# Substitutions in a minibinder against a RelE/ParE family toxin

The starting design is a 94-residue minibinder that lays its first helix and several strands against its target, a type II toxin-antitoxin system RelE/ParE family toxin from Acidobacteriota.

Target sequence: MTWPTDAPDLPKRYLTRSVANMAYLIEFADRAARDLEALYVEKNAAESQAASRWYNGLEEAVYALANYPRRCPVATEARKLRRELRHLLYGKKPHVYRVIYEVDESRQTVWVLTVRHGARRKLKAADVK

Starting design: MSPEFEIFEASFLFHLRKALRAADFRSIFLPLEGEIVRVRIYEKLPDDRIGAIVNGEIKLDGSFRLEVEGALDPERERRARERVREIIEEVLAQ

The predicted pose of the binder on its target:
């Protein structure tokens, strides 16, 4: 099978930001960066293969938002906060996490605002600056 | 996937993200191809604009390669690539 290892469109597509494409940049707000660090420590990912795999899967799920970021549902808090906040669900019950993010079309950027346990209280404006 | 690689991957991603952010870069980690860590690194400019984009592939043995993804300024691309290389080398040395 000749895999598209010689598919020049992919390299050209990634090398030219002026070309219309569906890939978005991913940015992390300070809160989201701290949340990821806390999860790495809390899950003991440095010591556990299972925890490492879980953390790696979370990172991969966040990357997937670079393609078609509006496919995840709008968060239930979006209306009250007057922002089109979306959430990606990651993990399995009872430990499902919400990756809260916003799409900035003008910069073609996904802003990851916070990552939090699904059982936590509803979002407030301070959680998603 | 070997246990050693999975632990390496998580540790590398954790430390790299932290070091890159401190240097005004941002990073996102891509799906694996074999036992190769793949990362897309964005240079963050003033006013939250994006500069050079550097893609990296890093192996467990510490070897890596970087490829700059289209930018408007060759000198900025070269400097960003050099800075990212230094950061990756520092993280791998830990």
């Amino acid at each position: 099978m000749t895999w598209p290892t010689d598919a020049p469109d992919l390299p050209k597509r990634y090398l030219t930001r002026s070309v219309a494409n569906m890939a978005y940049l991913i940015e992390f707000a300070d809160r989201a960066a701290r949340d990821l660090e806390a999860l790495y420590v809390e899950k003991n990912a440095a010591e556990s293969q299972a925890a490492s795999r879980w953390y790696n899967g979370l990172e991969e799920a966040v990357y997937a938002l670079a393609n078609y970021p509006r496919r995840c549902p709008v968060a239930t808090e979006a209306r009250k906060l007057r922002r089109e906040l979306r959430h990606l669900l990651y993990g399995k019950k009872p430990h499902v996490y919400r990756v809260i993010y916003e799409v900035d079309e003008s910069r073609q950027t996904v802003w990851v605002l916070t990552v939090r346990h699904g059982a936590r209280r509803k979002l407030k404006a301070a959680d998603v600056k | 996937m070997s246990p050693e690689f999975e632990i390496f991957e998580a540790s590398f991603l954790f430390h790299l993200r932290k070091a890159l952010r401190a240097a005004d870069f941002r990073s996102i980690f891509l799906p694996l191809e074999g036992e190769i860590v793949r990362v897309r690194i964005y240079e963050k400019l003033p006013d939250d604009r994006i500069g050079a984009i550097v893609n990296g592939e890093i192996k467990l043995d510490g070897s890596f390669r970087l490829e700059v993804e289209g930018a408007l300024d060759p000198e900025r691309e070269r400097r960003a690539r050099e800075r990212v290389r230094e950061i990756i080398e520092e993280v791998l040395a830990q």

The binder's first helix runs from target Gln49, Arg53 and Asn56 toward target Glu37 and Asp30. Its strands cover target Leu25, Ile26 and Tyr63 and form salt bridges with target Glu27 and Arg107.

All structures and effects on binding here are computed, not measured. Each design is made from the running best, which is initially the starting design.

## p.Arg21Lys/p.Glu69Gln

Q: Binder Arg21, in the first helix, pairs with target Asp30, hydrogen-bonds to the target's Phe28 backbone and rests on its Ala33. Binder Glu69, in a loop, has no lasting contact. Which direction does binding move with p.Arg21Lys/p.Glu69Gln?

A: Downward, in the prediction, so the starting design stays. No reliable binding arrangement emerges. Lysine keeps the charge but may not reproduce arginine's hydrogen bonding, although either substitution could be responsible.

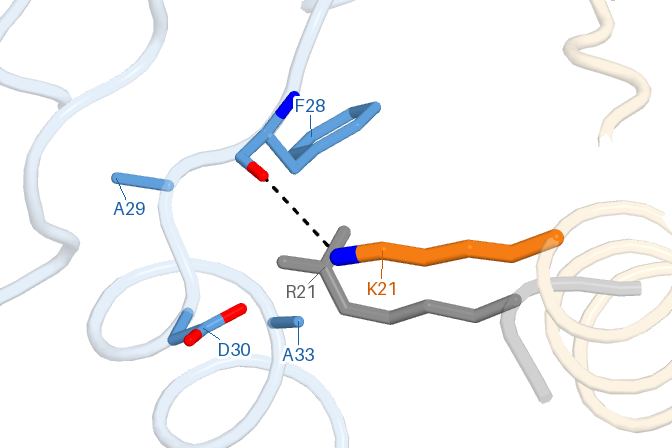
Binder p.Arg21Lys, with the old side chain gray, the new one orange, and target Phe28, Ala29, Asp30 and Ala33 blue. Each close-up shows one of several predicted models, with close polar atoms joined by dashes; a bond that most other predictions lack is treated as absent in the text.

## p.Glu6Arg/p.Tyr42Arg

Q: Binder Glu6, in the first helix, forms a salt bridge with target Arg53 and hydrogen bonds with target Gln49 and Asn56. Binder Tyr42, in the second strand, lies against target Leu25. Is p.Glu6Arg/p.Tyr42Arg an upgrade?

A: No, a large predicted downgrade, and it is dropped. The binder cannot be placed with confidence. Repulsion between the new Arg6 and target Arg53 is a plausible cause, but this design does not separate the substitutions.

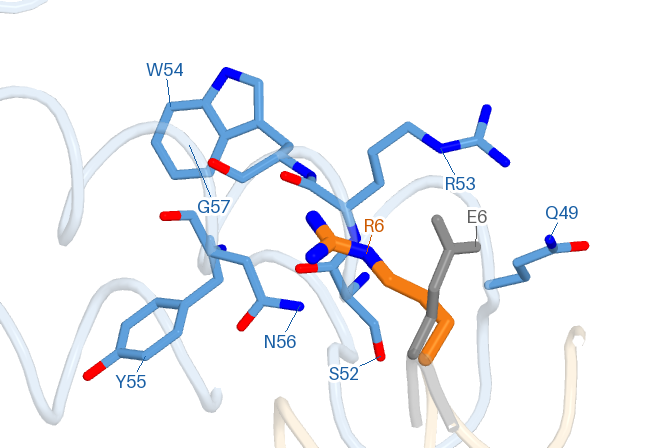
Binder p.Glu6Arg, laid onto the earlier design's pose, near target Gln49, Arg53 and Asn56.

## p.Arg21Leu

Q: Binder Arg21 links the first helix to target Phe28, Asp30 and Ala33. How does p.Arg21Leu look for binding?

A: Poor; predicted binding deteriorates, and Arg21 stays. The new contacts are uncertain. Leucine's side chain can supply neither the salt bridge nor the hydrogen bond, which suggests that those polar interactions matter here.

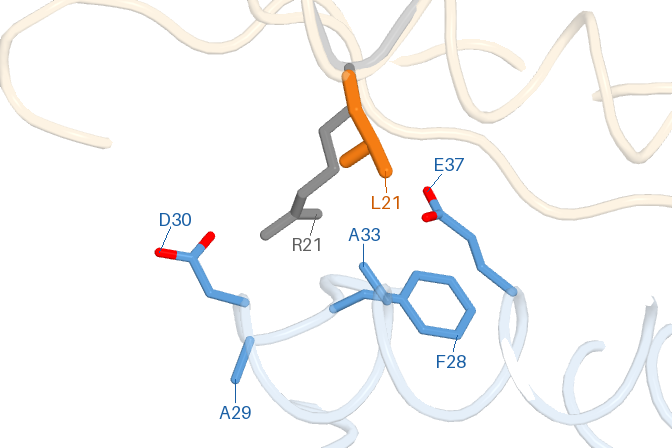
Binder p.Arg21Leu, laid onto the earlier design's pose, near target Phe28, Asp30, Ala33 and Glu37.

## p.Ser11His

Q: Binder Ser11, in the first helix, only grazes target Tyr40. Which direction does binding move with p.Ser11His?

A: Sharply upward, as computed, and this design becomes the running best. His11 itself just brushes target Tyr40 and Ala46. However, the binder repositions, bringing its Ile7 against target Ala46 and Ser48 and letting its Arg17 hydrogen-bond to target Tyr55. The larger side chain may help indirectly, by changing how the helix sits.

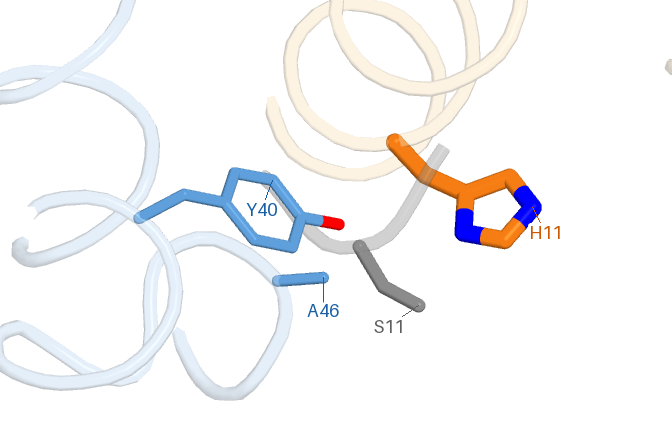
Binder p.Ser11His beside target Tyr40 and Ala46.

## p.Glu69Pro

Q: In the running best, binder loop residue Glu69 makes glancing contact with target Thr16. Is p.Glu69Pro an upgrade?

A: No, a steep downgrade in predicted binding, so Glu69 is kept. The complex has no dependable geometry. So faint a contact does not explain the loss; the loop's shape or charge may matter instead.

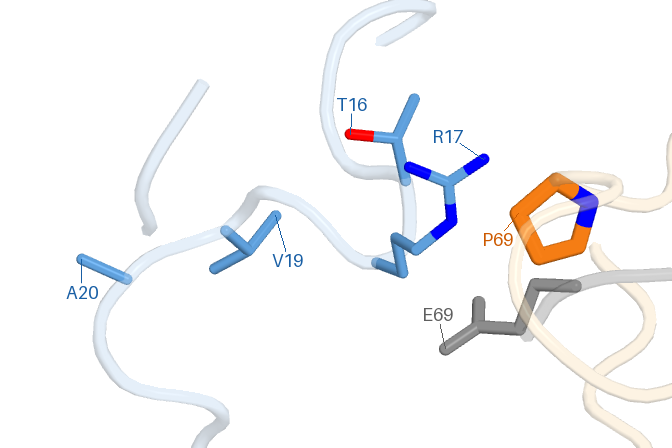
Binder p.Glu69Pro with target Thr16, Arg17, Val19 and Ala20.

## p.Arg38Leu/p.Tyr42Gly

Q: In the binder's second strand, Arg38 has no consistent partner, while Tyr42 rests on target Leu25 and hydrogen-bonds to the backbone of target Ile26. How does p.Arg38Leu/p.Tyr42Gly look for binding?

A: Poor; binding is expected to weaken, and neither substitution is kept. Binder Gly42 loses hold of the target, and Leu38 merely skims target Leu15. As the binder moves, its Arg40 meets target Leu25, but its Asp48 loses the salt bridge to target Arg107. Replacing an aromatic ring with flexible glycine may loosen the strand, though that change is not isolated.

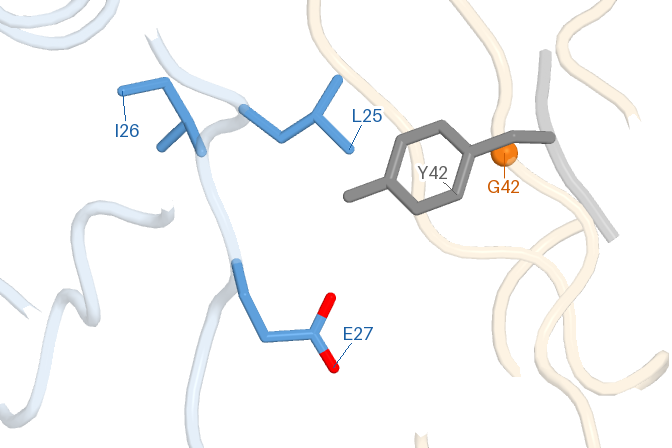
Binder p.Tyr42Gly beside target Leu25, Ile26 and Glu27.

## p.Phe29Arg/p.Tyr42Arg

Q: Binder Phe29, in the first strand, leans on target Tyr63, and binder Tyr42 contacts target Leu25 and Ile26. Which direction does binding move with p.Phe29Arg/p.Tyr42Arg?

A: Nowhere; predicted binding stays about flat, and the running best stands. Binder Arg29 lies against target Glu60 and Tyr63, while binder Arg42 pairs with target Glu27. In the altered pose, binder Arg17 trades target Phe28 and Tyr55 for Tyr63, and binder Ala10 loses a backbone hydrogen bond to target Asn56. Gains and losses seem to cancel. Tolerance of Arg42 here also points toward p.Glu6Arg as the earlier liability.

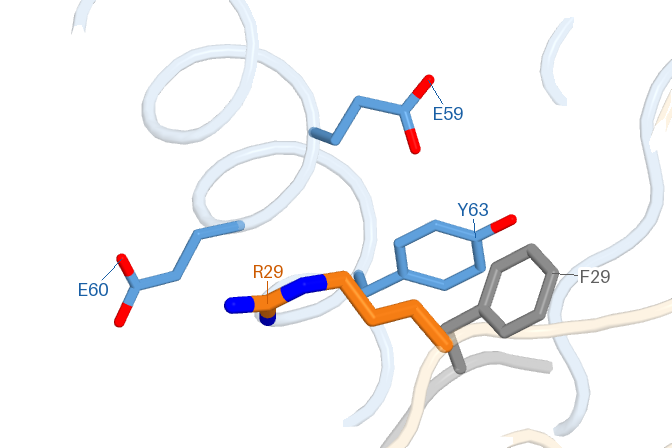
Binder p.Phe29Arg beside target Glu59, Glu60 and Tyr63.

## p.Glu9Ser

Q: Binder Glu9, in the first helix, sits against target Asn56 and hydrogen-bonds to it. Is p.Glu9Ser an upgrade?

A: No, more of a predicted sidegrade, and it is not carried forward. Ser9 preserves the hydrogen bond, perhaps explaining why a short, neutral side chain suffices. The binder also resettles, with its Leu30 and Pro31 replacing its Phe29 against target Tyr63.

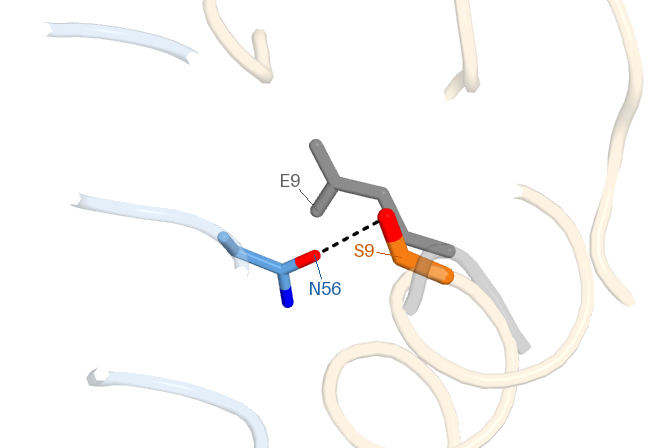
Binder p.Glu9Ser beside target Asn56.

## p.Glu6Gln

Q: Binder Glu6 still engages target Gln49 and Asn56 and pairs with target Arg53. How does p.Glu6Gln look for binding?

A: Very poor; computed binding deteriorates greatly, and Glu6 stays. No trustworthy placement results. Glutamine is close to glutamate in size and can still form hydrogen bonds, so the negative charge facing target Arg53 is probably what is missed. That reading also fits the design containing p.Glu6Arg.

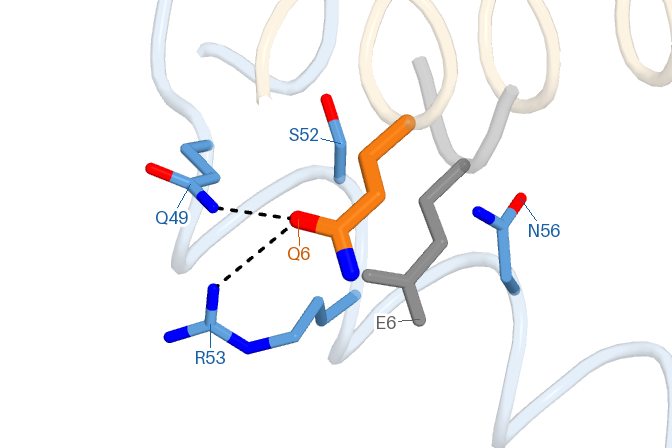
Binder p.Glu6Gln with target Gln49, Ser52, Arg53 and Asn56.

## p.Pro3Gly

Q: Binder Pro3, at the start of the first helix, rests against target Gln49. Which direction does binding move with p.Pro3Gly?

A: Far downward, by prediction, so Pro3 remains. How this design would dock is unclear. Glycine removes both the ring's contact surface and its rigidity, and either could matter for seating the helix.

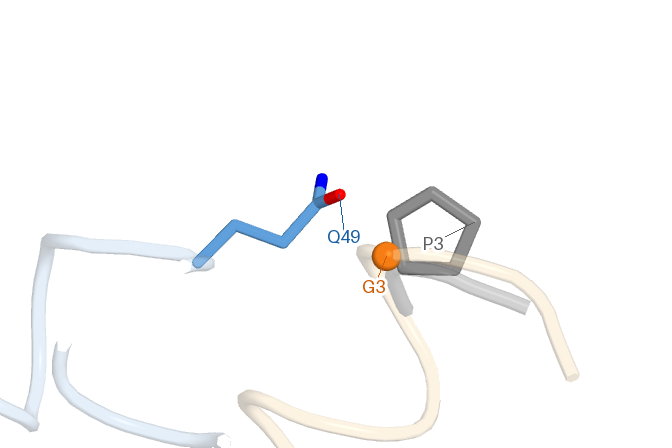
Binder p.Pro3Gly with target Gln49.

## p.Glu9Gln

Q: Binder Glu9 touches and hydrogen-bonds to target Asn56. Is p.Glu9Gln an upgrade?

A: Yes, a predicted upgrade, and it joins His11 in the running best. Gln9 retains those contacts and adds a hydrogen bond to target Glu60, while binder Phe29 reaches target Glu59. An amide can donate a hydrogen bond to a carboxylate that glutamate would repel. Since serine also removes the charge without a gain, glutamine's reach probably matters.

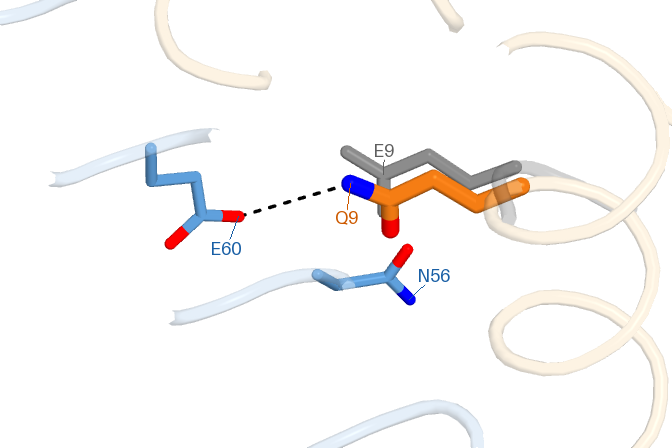
Binder p.Glu9Gln beside target Asn56 and Glu60.

## p.Ile7His/p.Lys59Trp

Q: Binder Ile7, in the first helix, nestles against target Ala46, Ser48 and Gln49. Binder Lys59, in the third strand, has no persistent target contact. How does p.Ile7His/p.Lys59Trp look for binding?

A: Very poor; modelled binding falls steeply, and both substitutions are discarded. His7 only skirts target Ala45, Ala46, Gln49 and Ser52, and binder Trp59 finds no stable partner. The binder shifts, and its Gln9 loses the bond to target Glu60. Losing isoleucine's snug fit is the likelier cause, though tryptophan may contribute.

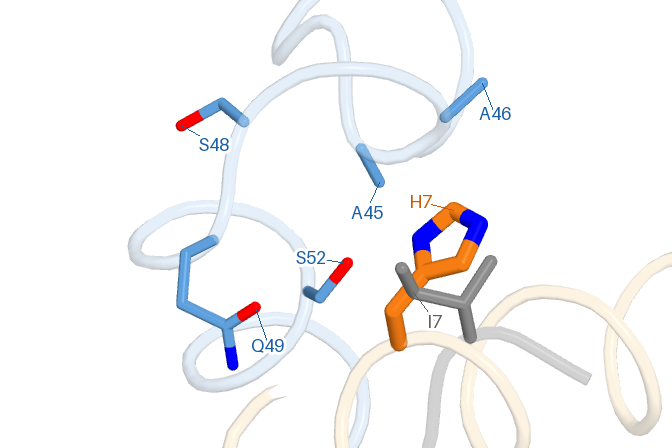
Binder p.Ile7His with target Ala45, Ala46, Ser48, Gln49 and Ser52.

## p.Ile50Leu

Q: Binder Ile50, in the third strand, touches target Leu25. Which direction does binding move with p.Ile50Leu?

A: Nowhere much; it is predicted to stay flat, so Ile50 is retained. Leucine makes the same contact, suggesting that the branching of this hydrophobic side chain matters little.

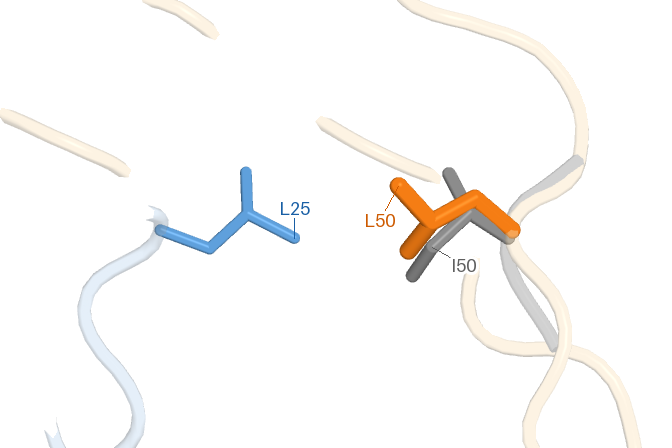
Binder p.Ile50Leu beside target Leu25, with the old binder laid onto the new pose.

## p.Glu69Ile

Q: Binder loop residue Glu69 has no sustained target contact in the running best. Is p.Glu69Ile an upgrade?

A: No, a major computed downgrade, and it is set aside. Ile69 brushes target Tyr14, the binder moves, and its Phe29 leaves target Glu59. These small contact changes do not explain the result. Together with proline's outcome, it suggests that the loop prefers a charged or polar residue.

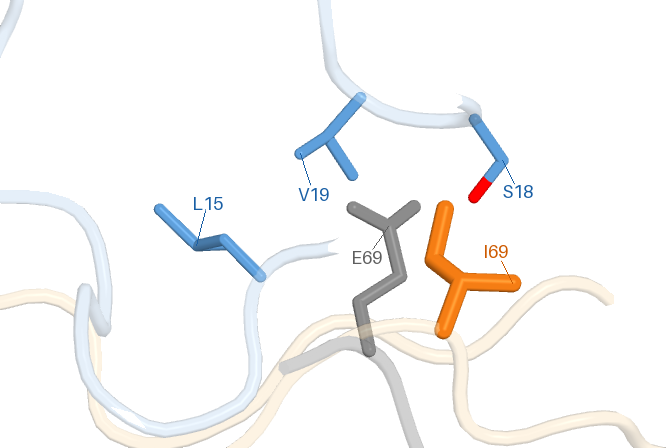
Binder p.Glu69Ile with target Leu15, Ser18 and Val19.

## p.Ile28Asn/p.Phe29Ser

Q: In the binder's first strand, Ile28 lies against target Leu25, Ile26 and Tyr63, and its neighbour Phe29 against target Glu59 and Tyr63. How does p.Ile28Asn/p.Phe29Ser look for binding?

A: Promising: predicted binding improves, making this the running best. Asn28 keeps isoleucine's partners and adds hydrogen bonds to the backbone of target Tyr24 and Ile26. Binder Ser29 still touches target Tyr63, which binder Arg17 now engages in place of target Tyr55. Binder His11 settles against target Ala46, while binder Ile50 leaves target Leu25. Asparagine's amide plausibly suits this accessible backbone, but the gain belongs to the pair.

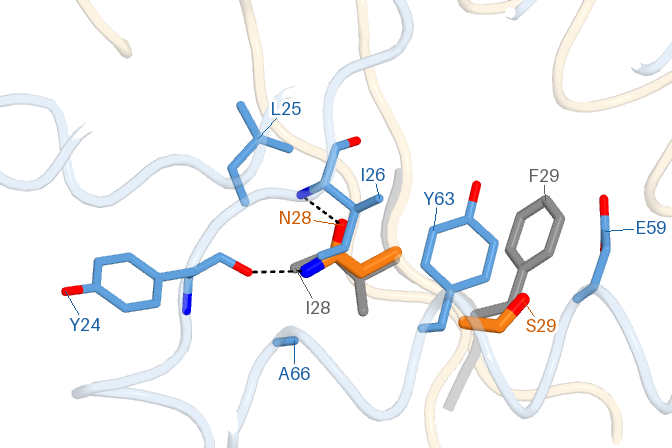
Binder p.Ile28Asn/p.Phe29Ser with target Tyr24, Leu25, Ile26, Glu59 and Tyr63.

## p.Asn28Arg

Q: Binder Asn28 bonds to the backbone of target Tyr24 and Ile26 and fits against target Leu25, Ile26 and Tyr63. Which direction does binding move with p.Asn28Arg?

A: Downward, as modelled, so Asn28 stays. Arginine rests on target Tyr63 and Ala66 without those backbone bonds. The binder is displaced, losing hydrogen bonds from its Gln9 to target Glu60 and from its Ser27 to target Tyr63. This supports the inference that a compact amide suits the site.

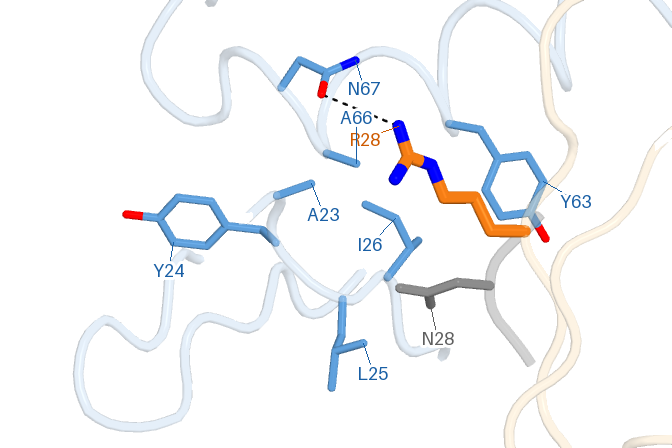
Binder p.Asn28Arg with target Tyr24, Leu25, Ile26, Tyr63 and Ala66.

## p.Arg17His

Q: Binder Arg17, in the first helix, forms a salt bridge with target Glu59 and both touches and hydrogen-bonds to target Tyr63. Is p.Arg17His an upgrade?

A: No, more of a sidegrade in the prediction, and Arg17 is kept. Histidine hydrogen-bonds to target Glu59 and stays against target Tyr63. Binder Leu13 and Ser29 also gain contact with that glutamate, perhaps offsetting the lost salt bridge.

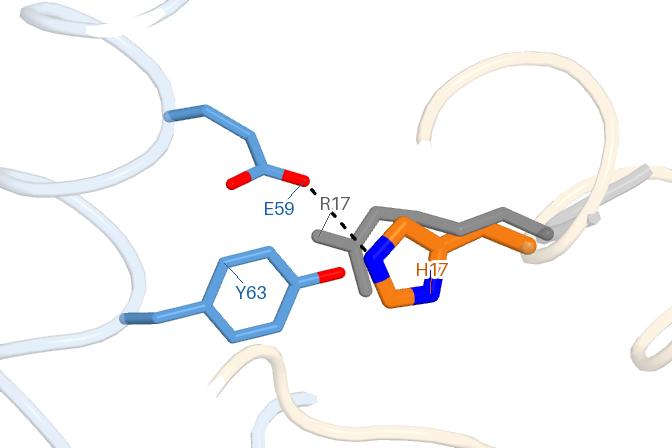
Binder p.Arg17His beside target Glu59 and Tyr63.

## p.Lys18Arg

Q: Binder Lys18, in the first helix, forms a salt bridge with target Glu37. How does p.Lys18Arg look for binding?

A: Unremarkable, with predicted binding essentially unchanged, so Lys18 stays. Arginine preserves the salt bridge, and either positive side chain appears adequate.

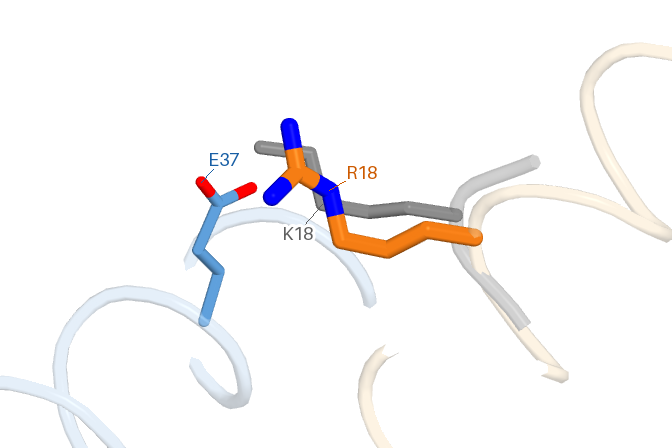
Binder p.Lys18Arg beside target Glu37.

## The resulting design

The overall best carries p.Glu9Gln/p.Ser11His/p.Ile28Asn/p.Phe29Ser. It is predicted to bind far better than the starting design, and its interface is modelled with confidence.

Final sequence: MSPEFEIFQAHFLFHLRKALRAADFRSNSLPLEGEIVRVRIYEKLPDDRIGAIVNGEIKLDGSFRLEVEGALDPERERRARERVREIIEEVLAQ

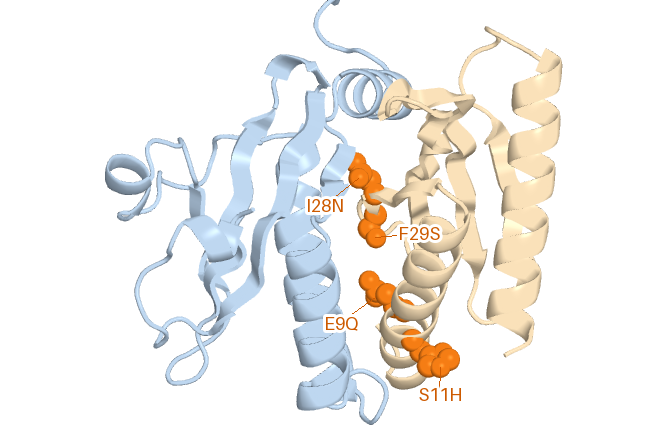
The whole final complex, with the target pale blue, the binder pale orange, and side chains that differ from the start as orange spheres.

## What this target wants from a binder

Early in the binder's first helix, the predictions favor rigid Pro3 against target Gln49 and negatively charged Glu6 opposite target Arg53. They also favor Gln9, a neutral amide that reaches target Asn56 and Glu60, and His11 beside target Ala46. Aliphatic binder Ile7 seems valuable too, though the evidence comes from a paired substitution.

Farther along that helix, the binder faces acidic residues. Arginine is favored at binder position 21, where it meets target Asp30 and the Phe28 backbone. Binder position 18 accepts lysine or arginine opposite target Glu37, and position 17 accepts arginine or histidine opposite target Glu59.

On the binder's strands, the predictions favor Asn28 together with Ser29, combining hydrogen bonds to the target backbone with contact on target Tyr63. Binder position 50 takes isoleucine or leucine about equally.

The changes to avoid in the binder are removing the negative charge at position 6, glycine at 3, leucine at 21, arginine at 28, and proline or isoleucine at 69. Histidine at 7 and glycine at 42 are also suspect. Finally, binder positions 11 and 69 show that a residue with little direct contact can still move predicted binding a long way.